Engineer: This site on a cytoplasmic protein mixes acidic and basic side chains with exposed hydrophobic ones, so an antibody has to match charges and cover nonpolar surface at once.

The target sequence is: MRDNDPLVTNPELYTLIFENDRVRVLRYLDHPGDRTAPHSHPDSVMVTLSDFTRRITAGEREVEVDLPAGQARWVAAQQHAGENIGTSRTHSIFIELKEPQPAHLTTPIDTIGPTSH

The starting Fv is: VH: DVQLQESGPSLVKPSQTLSLTCSVTGDSITKMRWSWIRKFPGNRLEYMGYVGRRGNTYYNPSLKSRISITRDTSKNQYYLDLNSVTTEDTATYYCANLNLDYWGQGTLVTVSA VL: DIVLTQSPATLSVTPGNSVSLSCRASQSIEDLLHWYQQKSHESPRLLIKFANLLQSGIPSRFSGSGSGTDFTLSINSVETEDFGMYFCQQDDEAPPTFGGGTKLEIK

Folding the sequences together gives this model.
Amino acid sequence: MRDNDPLVTNPELYTLIFENDRVRVLRYLDHPGDRTAPHSHPDSVMVTLSDFTRRITAGEREVEVDLPAGQARWVAAQQHAGENIGTSRTHSIFIELKEPQPAHLTTPIDTIGPTSH
Amino acid sequence: DVQLQESGPSLVKPSQTLSLTCSVTGDSITKMRWSWIRKFPGNRLEYMGYVGRRGNTYYNPSLKSRISITRDTSKNQYYLDLNSVTTEDTATYYCANLNLDYWGQGTLVTVSA
Amino acid sequence: DIVLTQSPATLSVTPGNSVSLSCRASQSIEDLLHWYQQKSHESPRLLIKFANLLQSGIPSRFSGSGSGTDFTLSINSVETEDFGMYFCQQDDEAPPTFGGGTKLEIK
Repeated sequence: MRDNDPLVTNPELYTLIFENDRVRVLRYLDHPGDRTAPHSHPDSVMVTLSDFTRRITAGEREVEVDLPAGQARWVAAQQHAGENIGTSRTHSIFIELKEPQPAHLTTPIDTIGPTSH
Repeated sequence: DVQLQESGPSLVKPSQTLSLTCSVTGDSITKMRWSWIRKFPGNRLEYMGYVGRRGNTYYNPSLKSRISITRDTSKNQYYLDLNSVTTEDTATYYCANLNLDYWGQGTLVTVSA
Repeated sequence: DIVLTQSPATLSVTPGNSVSLSCRASQSIEDLLHWYQQKSHESPRLLIKFANLLQSGIPSRFSGSGSGTDFTLSINSVETEDFGMYFCQQDDEAPPTFGGGTKLEIK
């Protein structure tokens, strides 16, 4: 596993559900006040299983994300750290794609987390 | 390979403070959050609290202000202090990581006059 | 606090037979239910996370099922090493809480 892999950097918060040649599926679970160490995701789909509010930091940039349960959101490949700044747990599923990013993106998609754009 | 070992007295008098040490080997305690759990006679388990990676704490409300969990990163140890004990605090005390997949062997503490 | 009720309190079984252990939560905890084994004079051992995720090194005769309030731990073809206490634990709401346990003993 990579040094910046979520399962290496944040073994308390990420749990491997399964992995095959096409995807790796992780569960993320934390509680109010929890913080992650910096870690990297490849392009992923995140499914929210709880309402949560998070501060996500990449370098000097940060965003606050407030999401209800039952959402499916794109997480473009990024390195970040996060903090649960809400009053409920963060519970989500990450479906990490092993497929390389297409040579040209055809449709812009809003992503979760700070961007360098 | 993470291993945990509890140490401390096996007998404590009522009204005193129960103090236990958990020694962690195989990894730095700064990488995880570390818990105390106890098992009463009759097999009832109670989660007591944790100390986190930044030294932040969570305590079970049932223990109110009687509990303190601290750590010493230079010794790779963390500690339980439970104040004002009564015979109802007689239990086997376990240290464990937050996710409860690494446990110490447990130490029986009897509170008796 | 979320109460977990385990049944039966004691289950007697002849090795080779299969058993199921029940854990019921006082409110929905989704799949945030974990199973532990504790043998005499040993510490608890994590068997299953998130209702059905078998942990590394745990024999495949163990399995878990359920969601919401009703959960089951199943042991196919019980072996002599399986006798001991089994606890469920929830991680949905603080504080984490445990069931009262089921004692699995030889018939």

What holds them together?

Analyst: Every structure and binding effect here is computed, and none is measured. Numbering runs sequentially along each chain; H: and L: mark heavy and light chain residues, and unprefixed residues are the target's.

The heavy chain gathers around the loop residue Glu12, with H:Arg33 forming salt bridges to it and to Asp34. L:Glu30 and L:Asp92 pair with Arg89, and L:Asp31 with Arg27. L:Phe50 rests on the strand residues Thr15, Arg27 and Leu29, while L:Leu32 lies against Arg89 and His91.

Engineer: What does the first round, H:R54Y + H:L98I, do?

Analyst: Predicted affinity decreases. In the parent sequence, the best design so far, H:Arg54 of CDR-H2 sits near the like-charged Arg35, and H:Leu98 of CDR-H3 leans on Glu12. Removing a repulsion sounds helpful, but the variant has no reliable placement, and neither mutation can be blamed individually.

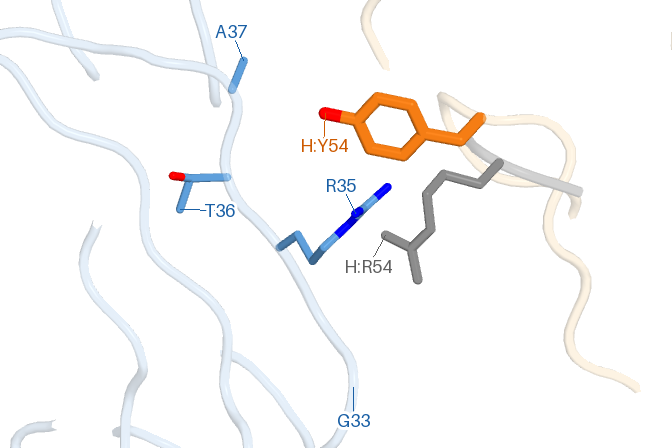
H:R54Y is shown near Gly33, Arg35, Thr36 and Ala37, with the old side chain gray, the new one orange and target residues blue. Each close-up shows one of several predicted models, with close polar atoms joined by dashes; the discussion ignores those that don't recur across predictions.

Engineer: And L:F50I + L:D91Y?

Analyst: The pair ranks lower. It takes the CDR-L2 ring off Thr15, Arg27 and Leu29, and puts a bulky one in CDR-L3, where L:Asp91 only grazes Leu29 and His31. The binding geometry becomes uncertain, and either mutation could be responsible.

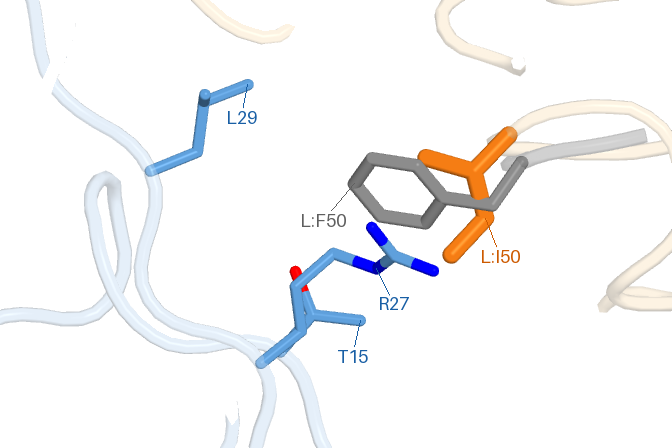
L:F50I is shown with Thr15, Arg27 and Leu29.

Engineer: What about L:L32I alone?

Analyst: Computed binding is about unchanged. This CDR-L1 side chain keeps its contacts with Arg89 and His91 and adds Leu29. Hydrogen bonds appear from H:Asn99 to the Pro11 backbone and from the L:Asp91 backbone to His31, but H:Arg53 loses its salt bridge to Glu12. These may offset each other, and the parent sequence stays.

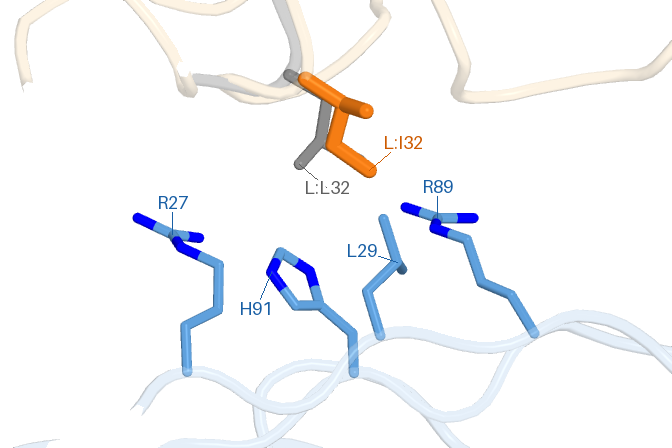
L:L32I is shown among Arg27, Leu29, Arg89 and His91.

Engineer: How does L:K49V + L:D91G fare?

Analyst: It is predicted to weaken binding. The framework residue L:Lys49 just brushes Thr15, L:Asp91 is similarly peripheral, and the variant cannot be placed with confidence. Such faint contacts do not explain the loss, though glycine might loosen CDR-L3.

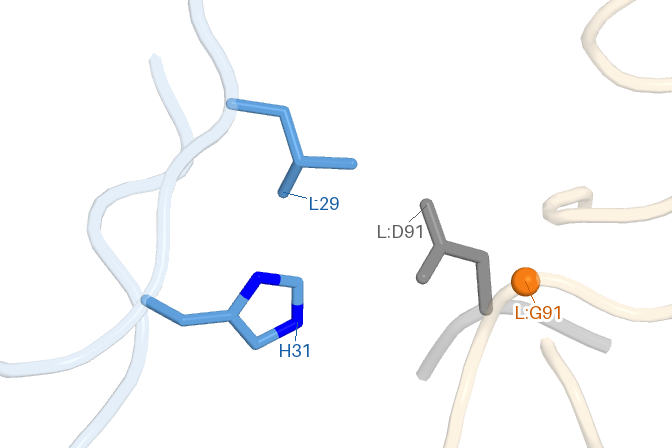
L:D91G is shown beside Leu29 and His31.

Engineer: Next is L:F50L + L:D92Y.

Analyst: The modelled interface deteriorates sharply. The mutations remove both the ring over the strands and the CDR-L3 carboxylate paired with Arg89. No dependable arrangement emerges, so their shares of the loss are unclear.

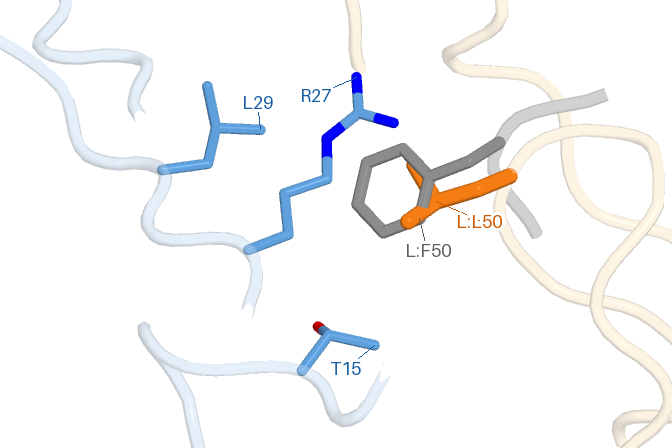
L:F50L is shown against Thr15, Arg27 and Leu29.

Engineer: What happens with L:A94R?

Analyst: Predicted affinity increases. L:Ala94 in CDR-L3 has no lasting contact, whereas arginine lies along His31 and forms a salt bridge with Asp34. Its length and positive charge appear to suit that acid. L:Leu32 also reaches Leu29, and the backbones of L:Asp91 and L:Asp92 hydrogen-bond to His31. This becomes the parent sequence.

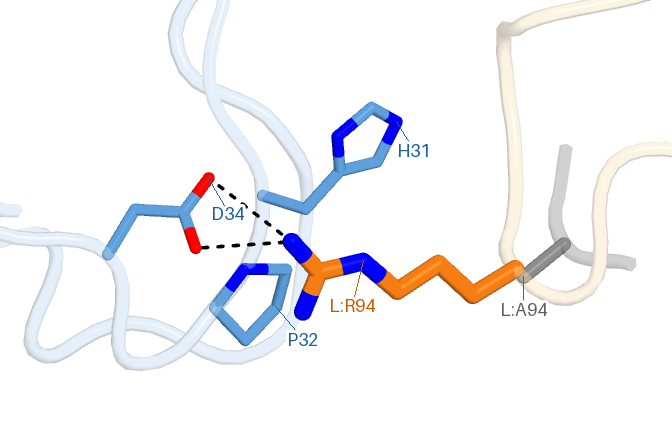
L:A94R is shown with His31, Pro32 and Asp34.

Engineer: And H:Y50D + L:L53E on that background?

Analyst: Computed binding goes down steeply. H:Tyr50 in CDR-H2 skims Asp34, and L:Leu53 in CDR-L2 skims Thr15, Leu16 and Ile17. One new acid could repel Asp34 and the other could be costly beside nonpolar residues, but without a trustworthy complex these remain guesses.

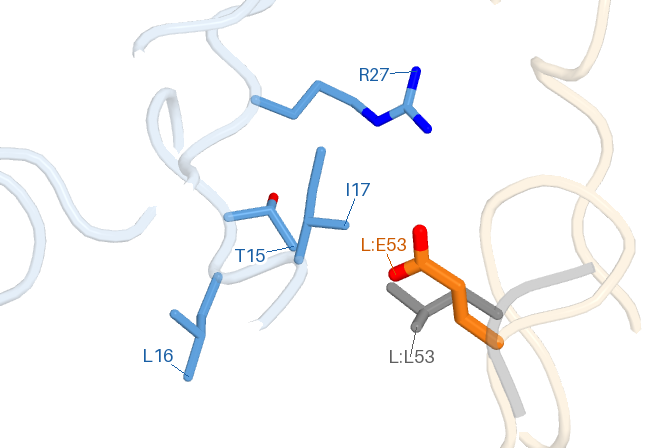
L:L53E is shown near Thr15, Leu16, Ile17 and Arg27.

Engineer: What does L:L32Q do?

Analyst: It ranks far lower. Leucine fits against Leu29, Arg89 and His91, while glutamine leaves the binding mode unresolved. Since isoleucine is tolerated, the position seems to need a hydrophobic side chain; an amide there may shed water without finding hydrogen-bond partners.

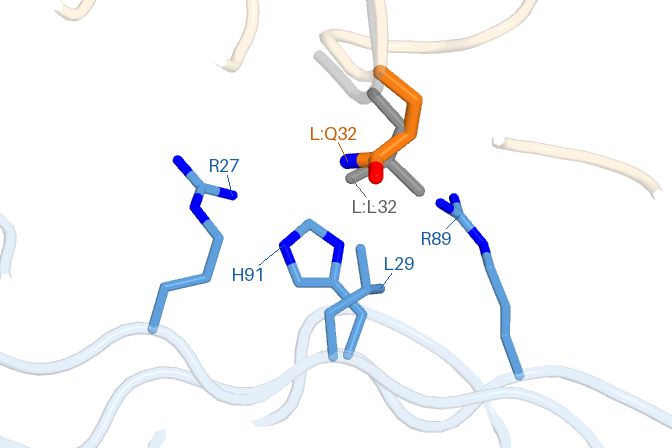
L:L32Q is shown among Arg27, Leu29, Arg89 and His91.

Engineer: And L:F50N?

Analyst: Predicted affinity decreases greatly, and the antibody finds no convincing position. A small polar amide probably cannot replace the broad face that phenylalanine lays across Thr15, Arg27 and Leu29.

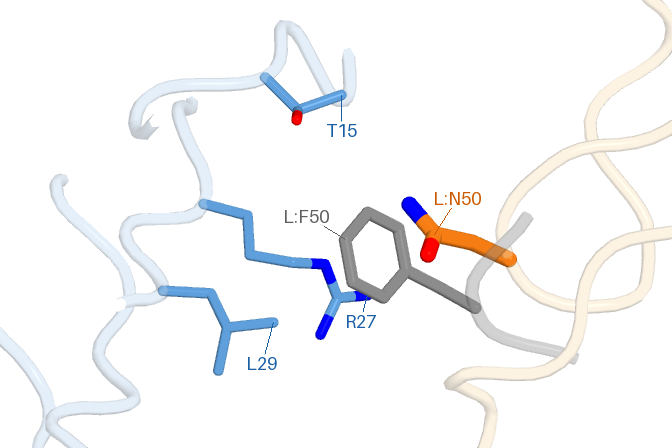
L:F50N is shown with Thr15, Arg27 and Leu29.

Engineer: How about H:Y50F?

Analyst: It ranks about level. Removing the hydroxyl ends the faint contact with Asp34, which suggests that contact contributes little. The parent sequence keeps its tyrosine.

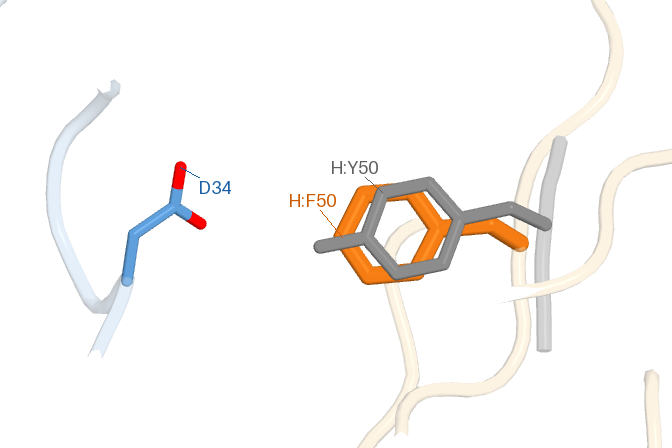
H:Y50F is shown near Asp34.

Engineer: What does L:F50I do by itself?

Analyst: It is predicted to weaken binding severely, and no well-defined complex replaces the packing on Thr15, Arg27 and Leu29. Hydrophobicity alone is apparently insufficient. With the asparagine and leucine variants also losing, the likely requirement is a flat aromatic ring, which can cover Leu29 and lie against an arginine.

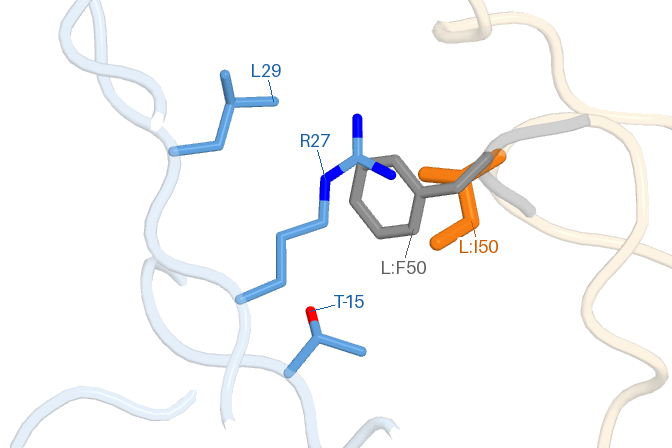
L:F50I is shown against Thr15, Arg27 and Leu29.

Engineer: And H:L98I by itself?

Analyst: Computed binding holds steady, so the parent sequence stays. Both isomers rest against Glu12, and branching seems to matter little. That points toward H:R54Y as the problem in the first round, although the background differs.

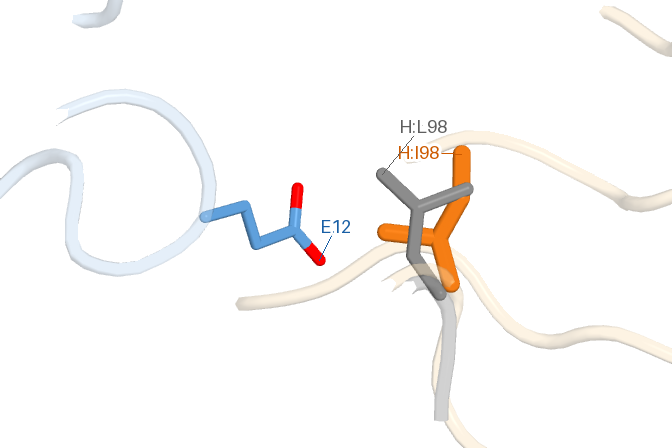
H:L98I is shown beside Glu12.

Engineer: What comes of H:L98Y + L:L32I?

Analyst: The modelled interface improves, and both are carried forward. H:Tyr98 still contacts Glu12, while L:Ile32 keeps Leu29 and His91 but leaves Arg89. H:Asn99 shifts its hydrogen bond from the backbone of Glu12 to that of Pro11, and the L:Asp92 backbone loses its bond to His31. The larger ring may cover Glu12 better, but tyrosine is not tested alone, so the gain belongs to the pair.

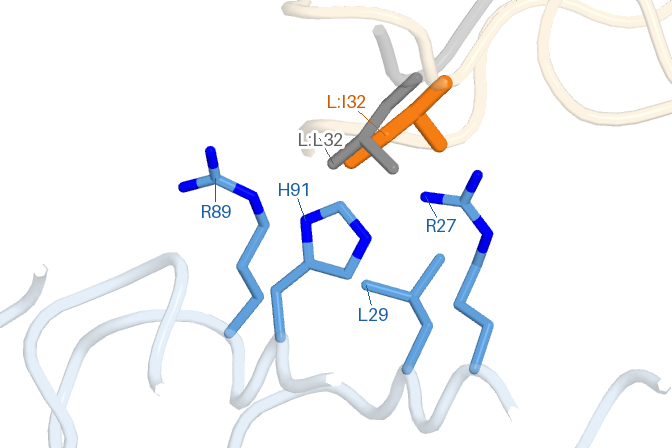
L:L32I is shown with Arg27, Leu29, Arg89 and His91.

Engineer: Now H:N99D + L:D91N?

Analyst: Computed binding goes down. In CDR-H3, H:Asn99 bonds to the Pro11 backbone and sits against Glu12, whereas aspartate hardly reaches either. L:Asn91 keeps the backbone bond to His31, and new bonds link L:Asp92 to His31 and L:Arg94 to Pro32. Losing an amide donor and adding negative charge beside Glu12 is a plausible cause, though the pair leaves it unproven.

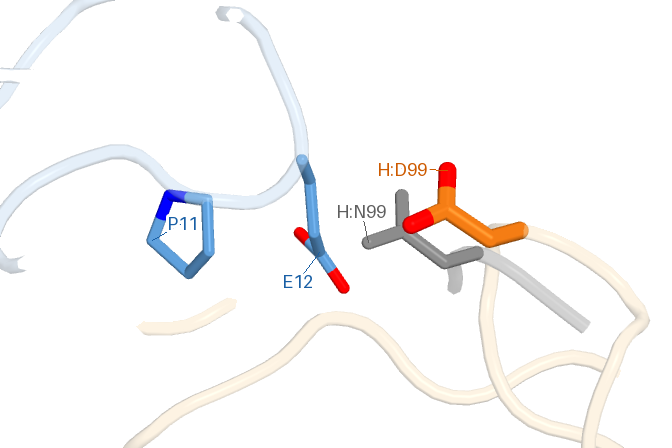
H:N99D is shown near Pro11 and Glu12.

Engineer: What about L:D92S?

Analyst: It ranks higher and joins the parent sequence. Aspartate's packing and salt bridge with Arg89 give way to a serine hydrogen bond, and H:Arg53 loses its bond to the Arg35 backbone. The contacts do not explain the gain. Perhaps, with L:Glu30 already paired to Arg89, a small neutral partner is cheaper to bury than a second acid.

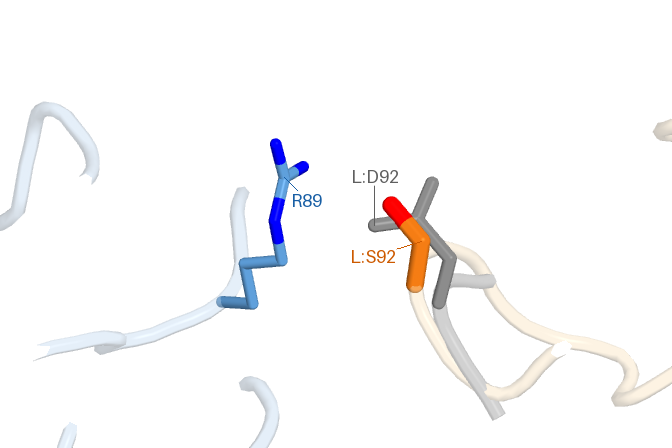
L:D92S is shown beside Arg89.

Engineer: And L:R94E?

Analyst: Predicted affinity decreases, so arginine stays. Glutamate still lies on His31, but the salt bridge to Asp34 disappears, as does the bond from L:Ser92 to Arg89. With arginine outranking both alanine and glutamate, positive charge facing Asp34 looks like the useful feature.

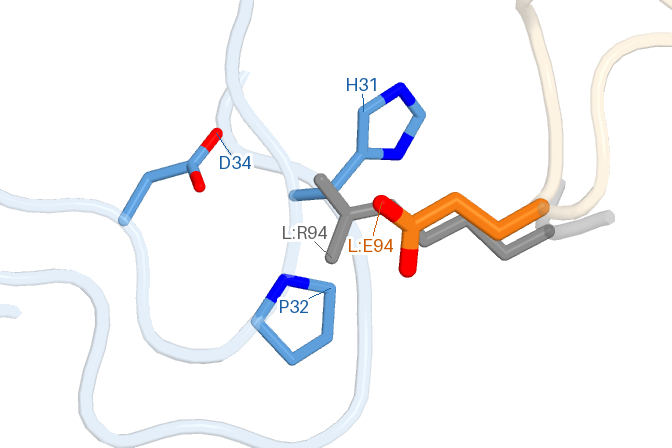
L:R94E is shown with His31, Pro32 and Asp34.

Engineer: How does L:E30D + L:L53M fare?

Analyst: The pair is predicted to strengthen binding, and both are kept. In CDR-L1, the shorter L:Asp30 preserves glutamate's salt bridge to Arg89 and its hydrogen bond and packing with His91. L:Met53 extends leucine's glancing contact with Thr15 and Leu16 to Ile17 and Arg27. A less mobile acid or a more adaptable hydrophobic side chain could help, but these small differences do not settle which.

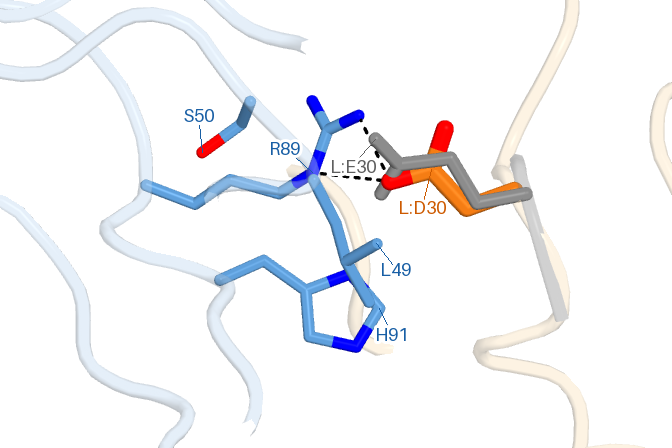
L:E30D is shown near Leu49, Ser50, Arg89 and His91.

Engineer: Which design comes out best overall?

Analyst: That last one, carrying H:L98Y + L:E30D + L:L32I + L:L53M + L:D92S + L:A94R. It ranks far higher than the start in predicted binding, and its interface is modelled with confidence.

Its sequence is: VH: DVQLQESGPSLVKPSQTLSLTCSVTGDSITKMRWSWIRKFPGNRLEYMGYVGRRGNTYYNPSLKSRISITRDTSKNQYYLDLNSVTTEDTATYYCANYNLDYWGQGTLVTVSA VL: DIVLTQSPATLSVTPGNSVSLSCRASQSIDDILHWYQQKSHESPRLLIKFANMLQSGIPSRFSGSGSGTDFTLSINSVETEDFGMYFCQQDSERPPTFGGGTKLEIK

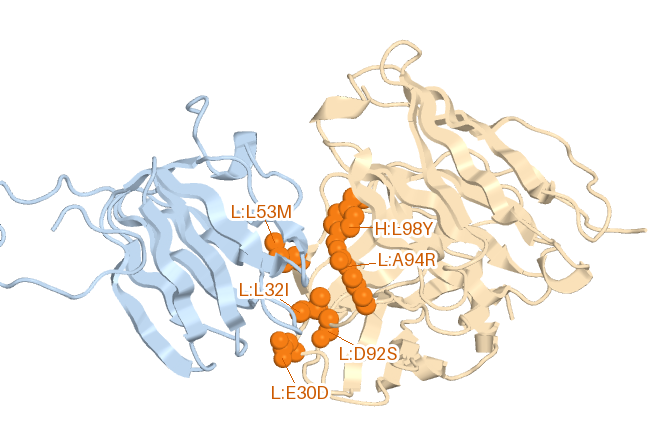
The whole final complex is shown with the target pale blue, the binder pale orange and side chains that differ from the start as orange spheres.

Engineer: So what does this target want from a binder?

Analyst: The predictions favor an aromatic ring at L:50 over Thr15, Arg27 and Leu29, and leucine or isoleucine at L:32 against Leu29 and His91. Around that core they favor complementary charges: L:Arg94 toward Asp34, with L:Asp30 toward Arg89, L:Asp31 toward Arg27, and H:Arg33 toward Glu12 and Asp34. The roles of those last two rest on modelled contacts alone. Arg89 prefers serine to a second acid at L:92, the L:Asp91 backbone holds His31, and H:Met32 and H:Tyr98 cover Glu12.

They disfavor losing the ring at L:50, a polar amide at L:32 and an acid at L:94. Less certainly, because the evidence comes from paired mutations, they also argue against replacing L:Asp91 or H:Arg54, and against acids at H:50, H:99 or L:53.